Researcher: The target is the phosphohistidine phosphatase SixA: MQLVLVQHGQAVPKDQDPSRPLTDTGRRDADALASFLGRAEAVPPTVWHSGKPRARQTAETLSVGNAAAARDGLGPSDDVEPVAAELAERQSDLMIVGHQPFLGRLASRLLTGDPAGMTVAFEPGSAVGLDRTDEGWALAWMVRPGLFTRG

The starting minibinder is: SSLIERIRAMDPAGQAEALRELFDRLQRATSPREKKRLSNVLFSVVSKAFRKAVEKSADEAAAARLLALTDEIFRYLNKNYSDDGDPGDQ

Structure prediction before any mutation:
Amino acid sequence: MQLVLVQHGQAVPKDQDPSRPLTDTGRRDADALASFLGRAEAVPPTVWHSGKPRARQTAETLSVGNAAAARDGLGPSDDVEPVAAELAERQSDLMIVGHQPFLGRLASRLLTGDPAGMTVAFEPGSAVGLDRTDEGWALAWMVRPGLFTRG
Amino acid sequence: SSLIERIRAMDPAGQAEALRELFDRLQRATSPREKKRLSNVLFSVVSKAFRKAVEKSADEAAAARLLALTDEIFRYLNKNYSDDGDPGDQ
Repeated sequence: MQLVLVQHGQAVPKDQDPSRPLTDTGRRDADALASFLGRAEAVPPTVWHSGKPRARQTAETLSVGNAAAARDGLGPSDDVEPVAAELAERQSDLMIVGHQPFLGRLASRLLTGDPAGMTVAFEPGSAVGLDRTDEGWALAWMVRPGLFTRG
Repeated sequence: SSLIERIRAMDPAGQAEALRELFDRLQRATSPREKKRLSNVLFSVVSKAFRKAVEKSADEAAAARLLALTDEIFRYLNKNYSDDGDPGDQ
């Protein structure tokens, strides 16, 4: 089972727009990530997002065939344990588009058993690939927007 | 065995003392790594599940004080360490 964790693209500051949609840079980064993951065949058929505009817009850019759906419990400050428990039983591949510190805490919880056990250096528009095997969760790959501008 | 598990095993008075210590350390921390670790610990302890467990405590006064402390900590974390927060201290 493959899990892809995506931090939404750069979003408008709350002071400028309270709904915090993606900026032009955030949209371009999401497009670049979609192209990269598409070429690598690394986009899971099911995509969850928090429902916040920045996460929804990013998820819609990455998903294929209307696969993006809002799910409760994926907000920036939400507890990771309910999602971690659900993922332990899930058989099909999944992408989650969300926020910090939730995604970092979730990745740490899966990889170490402790949501504060390690740091994953997410930034807007980054993605992390995790595999669940018989031996537990393993970090497979990570990409950040800066990798796409150098090549 | 994790710090989170150890705090959750304490009685309400011990939990309040541990949370105050961690919260003070977070507010005084200068290292980005230390800030991130402490905020992740605190986000994990002051969960909905924890609040529900505290509400069931037989010691209503200790529970009320602990819930007030978790509310203060959560507001601070959400403002300063969450994607939903305001811009940080400038």

Where do they meet?

Modeller: All structures and binding effects here are computed, and none is measured. Binder Asp83 reaches into a polar pocket, forming salt bridges with target Arg20 and Arg54 and hydrogen bonds with His8, His99 and the Gln100 backbone. Its neighbor Asp84 pairs with target Lys52 and Arg54. Nearby, the binder's third helix lies across target Ser77, Pro101, Arg105, Pro115 and Ala116.

Researcher: The first step makes mutations R6A and A49G, in the binder's first and fourth helices. Neither original residue has a steady target contact. What happens?

Modeller: Predicted affinity is far lower, with no reliable bound arrangement, so the start remains the incumbent, our running best. Contacts don't explain this, though glycine may weaken the helix.

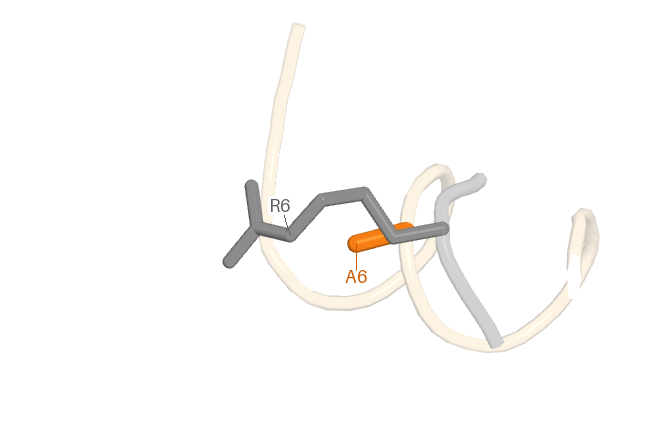
The R6A site has no target residue near enough to draw; close-ups show old side chains in gray, new ones in orange and target residues in blue. In every panel, a dashed line is a polar contact in that particular model; the discussion ignores those that don't recur across predictions.

Researcher: What about the loop mutations S47N and D84L? Ser47 rests against target Asp79, while Asp84 has its two salt bridges and touches target Pro76.

Modeller: The pair is computed to be strongly unfavorable, and the binder's placement becomes uncertain. Leucine cannot pair with target Lys52 and Arg54, a likely cost, although S47N may contribute.

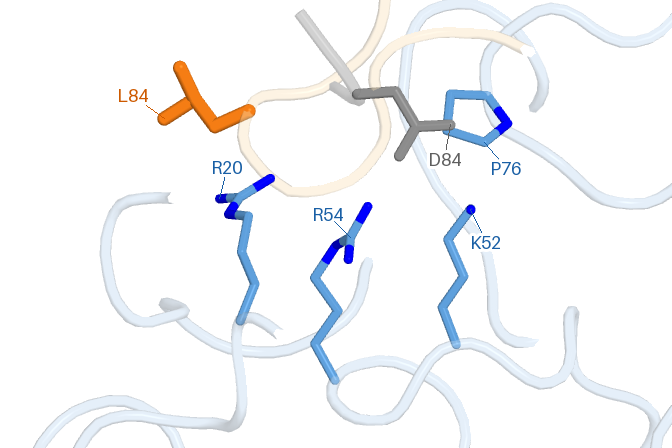
D84L is overlaid on the earlier pose, with target Arg20, Lys52, Arg54 and Pro76.

Researcher: Take S47G, D83I and D86E, all in loops. Ser47 meets target Asp79, Asp83 fills the polar pocket, and Asp86 grazes target Lys14.

Modeller: Predicted affinity falls sharply, and no trustworthy complex emerges. I suspect D83I most, since isoleucine offers neither charge nor side-chain hydrogen bonds to the target's arginines and histidines.

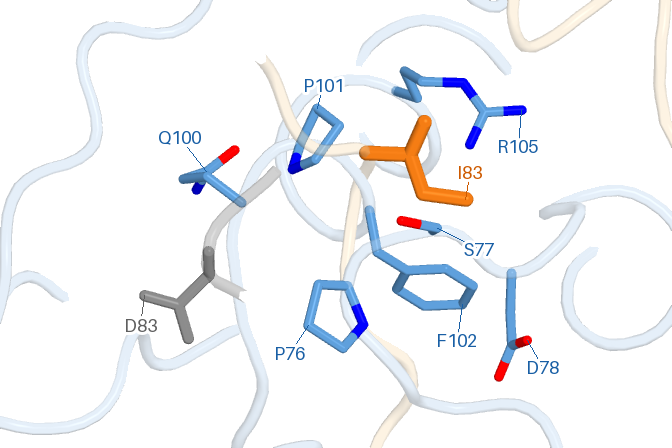
D83I is overlaid on the earlier pose, with target Pro76, Ser77, Gln100, Pro101 and Arg105 among the residues drawn.

Researcher: How do F43I, S44N and N78A fare? On the third helix, Phe43 covers target Ser77, Pro101 and Arg105, and Ser44 hydrogen-bonds to target Arg105 and touches Pro115. Asn78, on the fifth, hydrogen-bonds to target Ser77.

Modeller: Together they are computed to be very unfavorable, leaving the docking unresolved. Isoleucine may cover less surface than the flat ring, and asparagine may not fit where serine does. Their effects can't be separated.

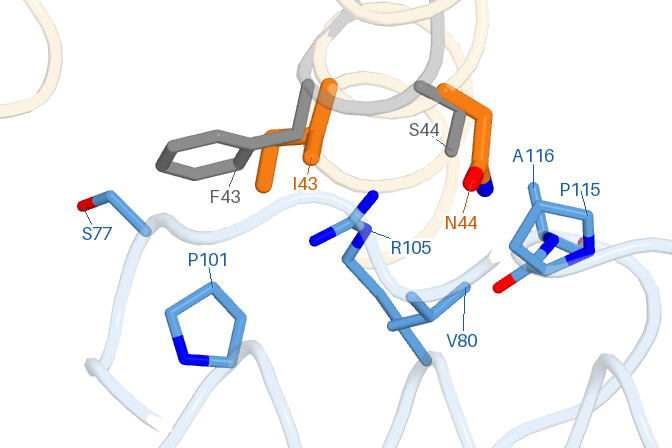
F43I and S44N are overlaid on the earlier pose, near target Ser77, Pro101, Arg105 and Pro115.

Researcher: Consider E5D in the first helix and G88A in the tail. Neither Glu5 nor Gly88 holds a target contact.

Modeller: Predicted affinity is higher, and both mutations enter the incumbent. The new residues make no steady contact either, but binder Ser2 now leans on target Asp114. Any benefit seems indirect, perhaps from a shifted first helix or a less flexible tail.

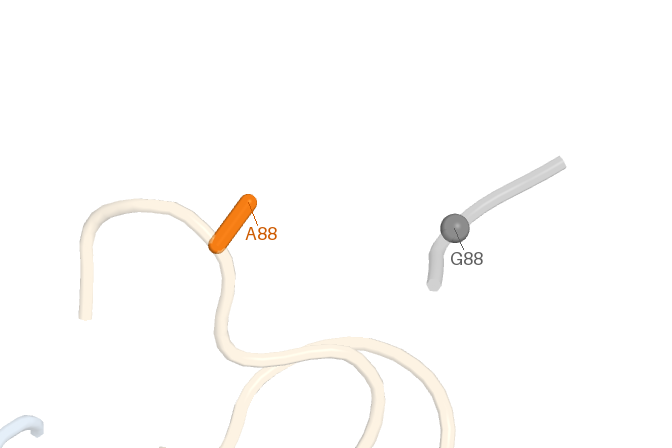
G88A appears with the old binder overlaid on the new pose and no target residue within drawing range.

Researcher: Then R37Y and N78V? Arg37, on the third helix, only brushes target Ala116, and Asn78 has its hydrogen bond to target Ser77.

Modeller: This step is computed to be favorable, so both carry forward. Tyr37 packs against target Ala116, and an aromatic ring plausibly suits that small nonpolar surface better than a charged arginine. Val78 only skims target Ser77, and binder Ser82 also loses its bond there, so those two hydrogen bonds appear dispensable.

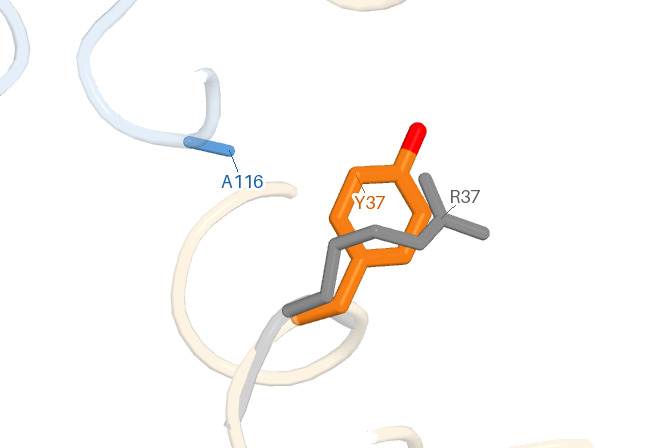
R37Y is shown beside target Ala116.

Researcher: What of S47G with V54A? Ser47 sits against target Asp79, and Val54, in the fourth helix, has no lasting target contact.

Modeller: Predicted affinity is lower, and the incumbent stays. Gly47 loses the contact with target Asp79, and Ala54 gains none. The cost could lie in that loss or in poorer packing within the binder once valine shrinks.

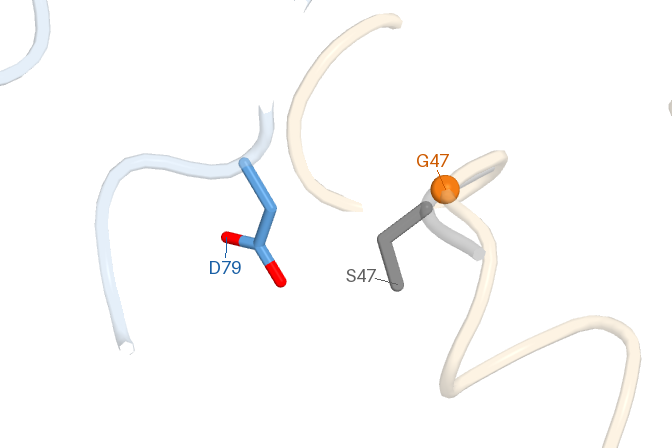
S47G is shown beside target Asp79.

Researcher: Suppose we make S2R and S44E. Ser2, near the amino terminus, touches target Asp114. Ser44 bonds to target Arg105 and meets Pro115.

Modeller: That is computed to be highly unfavorable. Glu44 forms a salt bridge with target Arg105 and still touches Pro115, but it also approaches the negative Asp79. Arg2 has no steady partner, binder Ile4 leaves target Pro115, and binder Ser47 leaves Asp79. Repulsion and lost packing probably outweigh the new bridge.

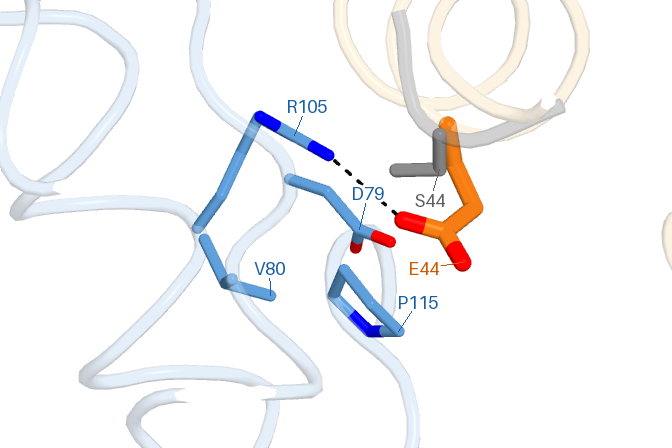
S44E is shown among target Asp79, Val80, Arg105 and Pro115.

Researcher: And P12F, S47G and E60P? Ser47 contacts target Asp79, while Pro12 and Glu60, in the second and fifth helices, have no steady target partners.

Modeller: The combination has higher predicted affinity, and all three join the incumbent. Phe12 and Pro60 stay off the interface. Gly47 hardly meets target Asp79, but the backbone of binder Lys48 and Ala49 now hydrogen-bonds to it. Glycine may let the start of the fourth helix turn toward that carboxylate. Yet S47G doesn't produce these bonds alongside V54A, so its companions evidently matter.

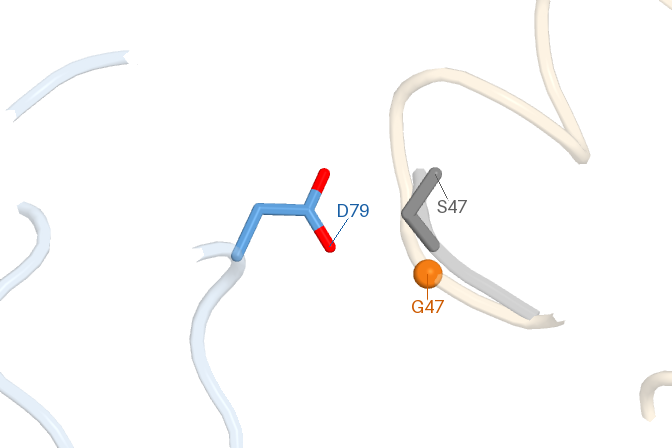
S47G is drawn with target Asp79.

Researcher: How about I4V, A53V and F74H? Ile4, on the first helix, packs against target Pro115, and Phe74, on the fifth, against target Ser77. Ala53, on the fourth, has no regular contact.

Modeller: They are computed to be unfavorable and are dropped. Val4 only grazes target Asp114 and Pro115, His74 scarcely reaches target Ser77, and Val53 adds no contact. Binder Ser44 also loses its bond to target Arg105. Looser packing is one possible cause, and valine at 53 is also a poorer helix former than alanine.

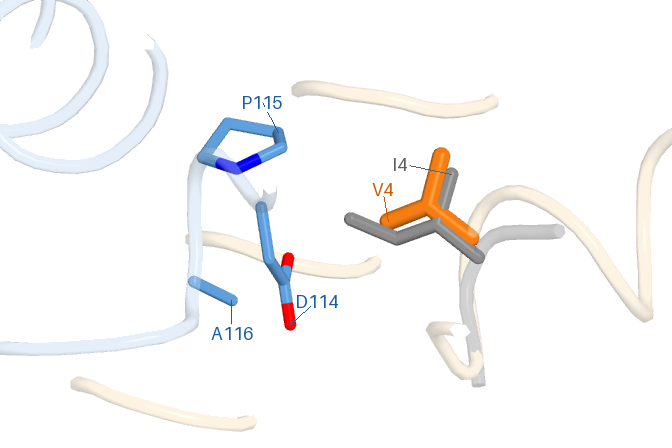
I4V is shown near target Asp114, Pro115 and Ala116.

Researcher: Try R8D and A61E, in the first and fifth helices. Neither Arg8 nor Ala61 steadily touches the target.

Modeller: Predicted affinity is much lower, with no dependable binding geometry. The contacts offer no explanation. The extra negative charge might disturb interactions within the binder.

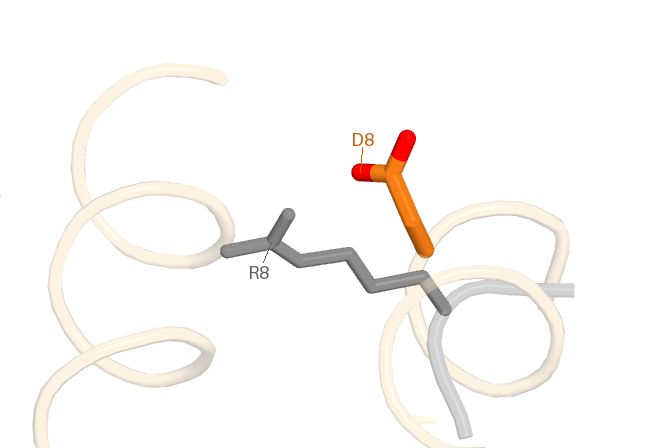
The R8D site is shown, with no target residue close enough to include.

Researcher: What does I4V do with R28K? Ile4 rests on target Pro115, and Arg28, in the second helix, has no stable target contact.

Modeller: Predicted affinity is essentially unchanged, so the incumbent stands. Val4 again just brushes target Asp114 and Pro115, and Lys28 keeps the positive charge without gaining a contact. Losing one methyl group seems tolerable, which points to A53V or F74H in the earlier decline.

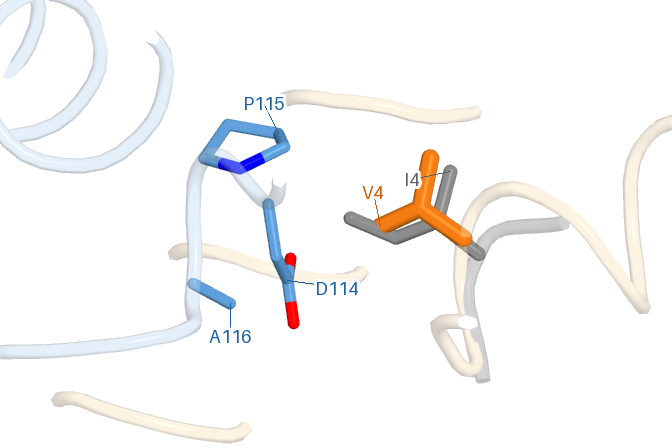
I4V is drawn with target Asp114, Pro115 and Ala116.

Researcher: And A61E with P87G in the tail? Both Ala61 and Pro87 lack steady target contacts.

Modeller: This is computed to be about neutral, and neither is kept. Glu61 and Gly87 don't engage the target either. Since A61E is tolerated here, R8D is the likelier cause of the large loss when those two are paired.

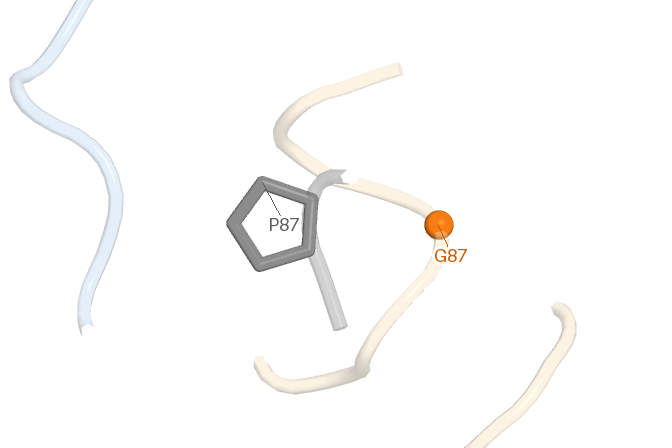
P87G appears with the old binder overlaid on the new pose and no target residue near enough to draw.

Researcher: Now I4V, A16R and P87G. Ile4 meets target Pro115, whereas Pro87 and the second helix's Ala16 have no regular partner on the target.

Modeller: There is little change in predicted affinity, and the incumbent holds. Val4 makes only glancing contact, while Arg16 and Gly87 make no steady ones. Binder Ser44 loses its hydrogen bond to target Arg105, suggesting that this bond is not essential.

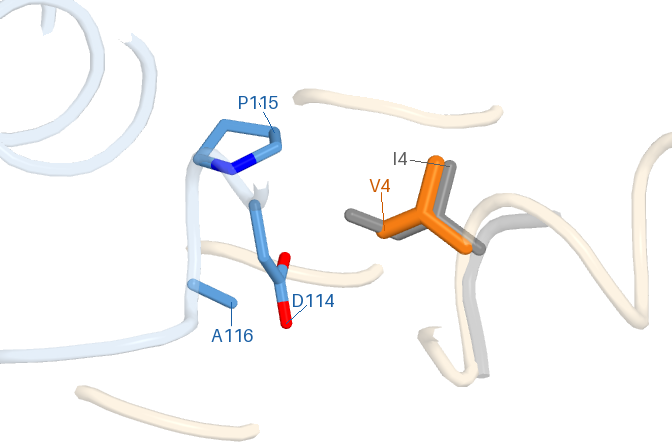
Target Asp114, Pro115 and Ala116 are shown around I4V.

Researcher: What about just I4V and P87G, with Ile4 on target Pro115 and Pro87 off the interface?

Modeller: Again the step is computed to be roughly neutral and isn't adopted. Val4 skims target Asp114 and Pro115, Gly87 stays clear, and binder Ser44 loses the same bond. A16R therefore seems to make little difference.

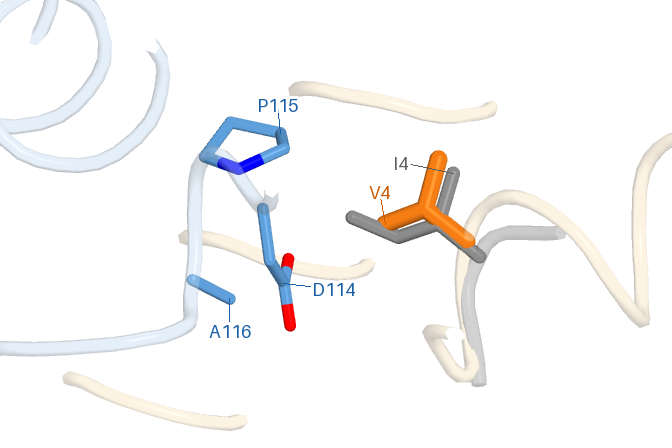
I4V is pictured alongside target Asp114, Pro115 and Ala116.

Researcher: Take I4Y, F43I and D84A. Ile4 touches target Pro115, Phe43 spans target Ser77, Pro101 and Arg105, and Asp84 bridges to target Lys52 and Arg54 beside Pro76.

Modeller: Predicted affinity drops steeply, and the binder has no convincing placement. Alanine cannot make the salt bridges, isoleucine lacks the ring, and tyrosine may crowd position 4. Every variant replacing Phe43 or Asp84 fares this way, though always with other mutations present.

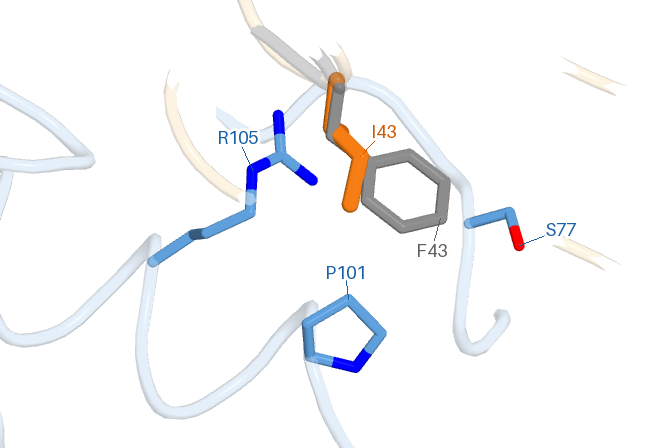
F43I is overlaid on the earlier pose, with target Ser77, Pro101 and Arg105.

Researcher: Which design is best overall?

Modeller: The incumbent carrying E5D, P12F, R37Y, S47G, E60P, N78V and G88A. Its predicted affinity is far higher than the start's, and its interface is modelled with confidence.

Its sequence is: SSLIDRIRAMDFAGQAEALRELFDRLQRATSPREKKYLSNVLFSVVGKAFRKAVEKSADPAAAARLLALTDEIFRYLVKNYSDDGDPADQ

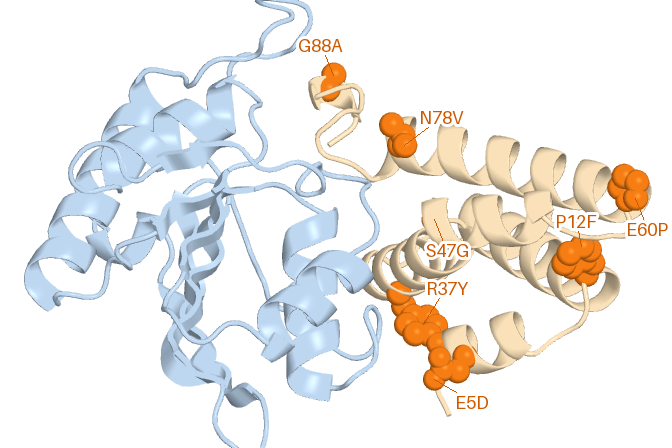
The final complex shows the target in pale blue, the binder in pale orange and side chains that differ from the start as orange spheres.

Researcher: So what does this target want from a binder?

Modeller: The predictions favor aspartates at binder positions 83 and 84, facing target Arg20, Lys52, Arg54 and the pocket histidines. They favor phenylalanine at 43 over target Pro101 and Arg105, and probably at 74 against Ser77. Tyrosine at 37 suits target Ala116, and Asn40 packs against Arg105 and Ala116. Position 44 fares best as a small, neutral serine, while 4 accepts isoleucine or valine near target Pro115. Target Asp79 is well served by backbone hydrogen bonds from positions 48 and 49, seen with Gly47 in the company of Phe12 and Pro60.

They disfavor nonpolar replacements for the two aspartates, losing the ring at 43, and a negative charge beside target Asp79. Positions outside the interface, such as binder 6 and 8, also deserve care. Because the mutations come in groups, these single-position preferences remain inferences.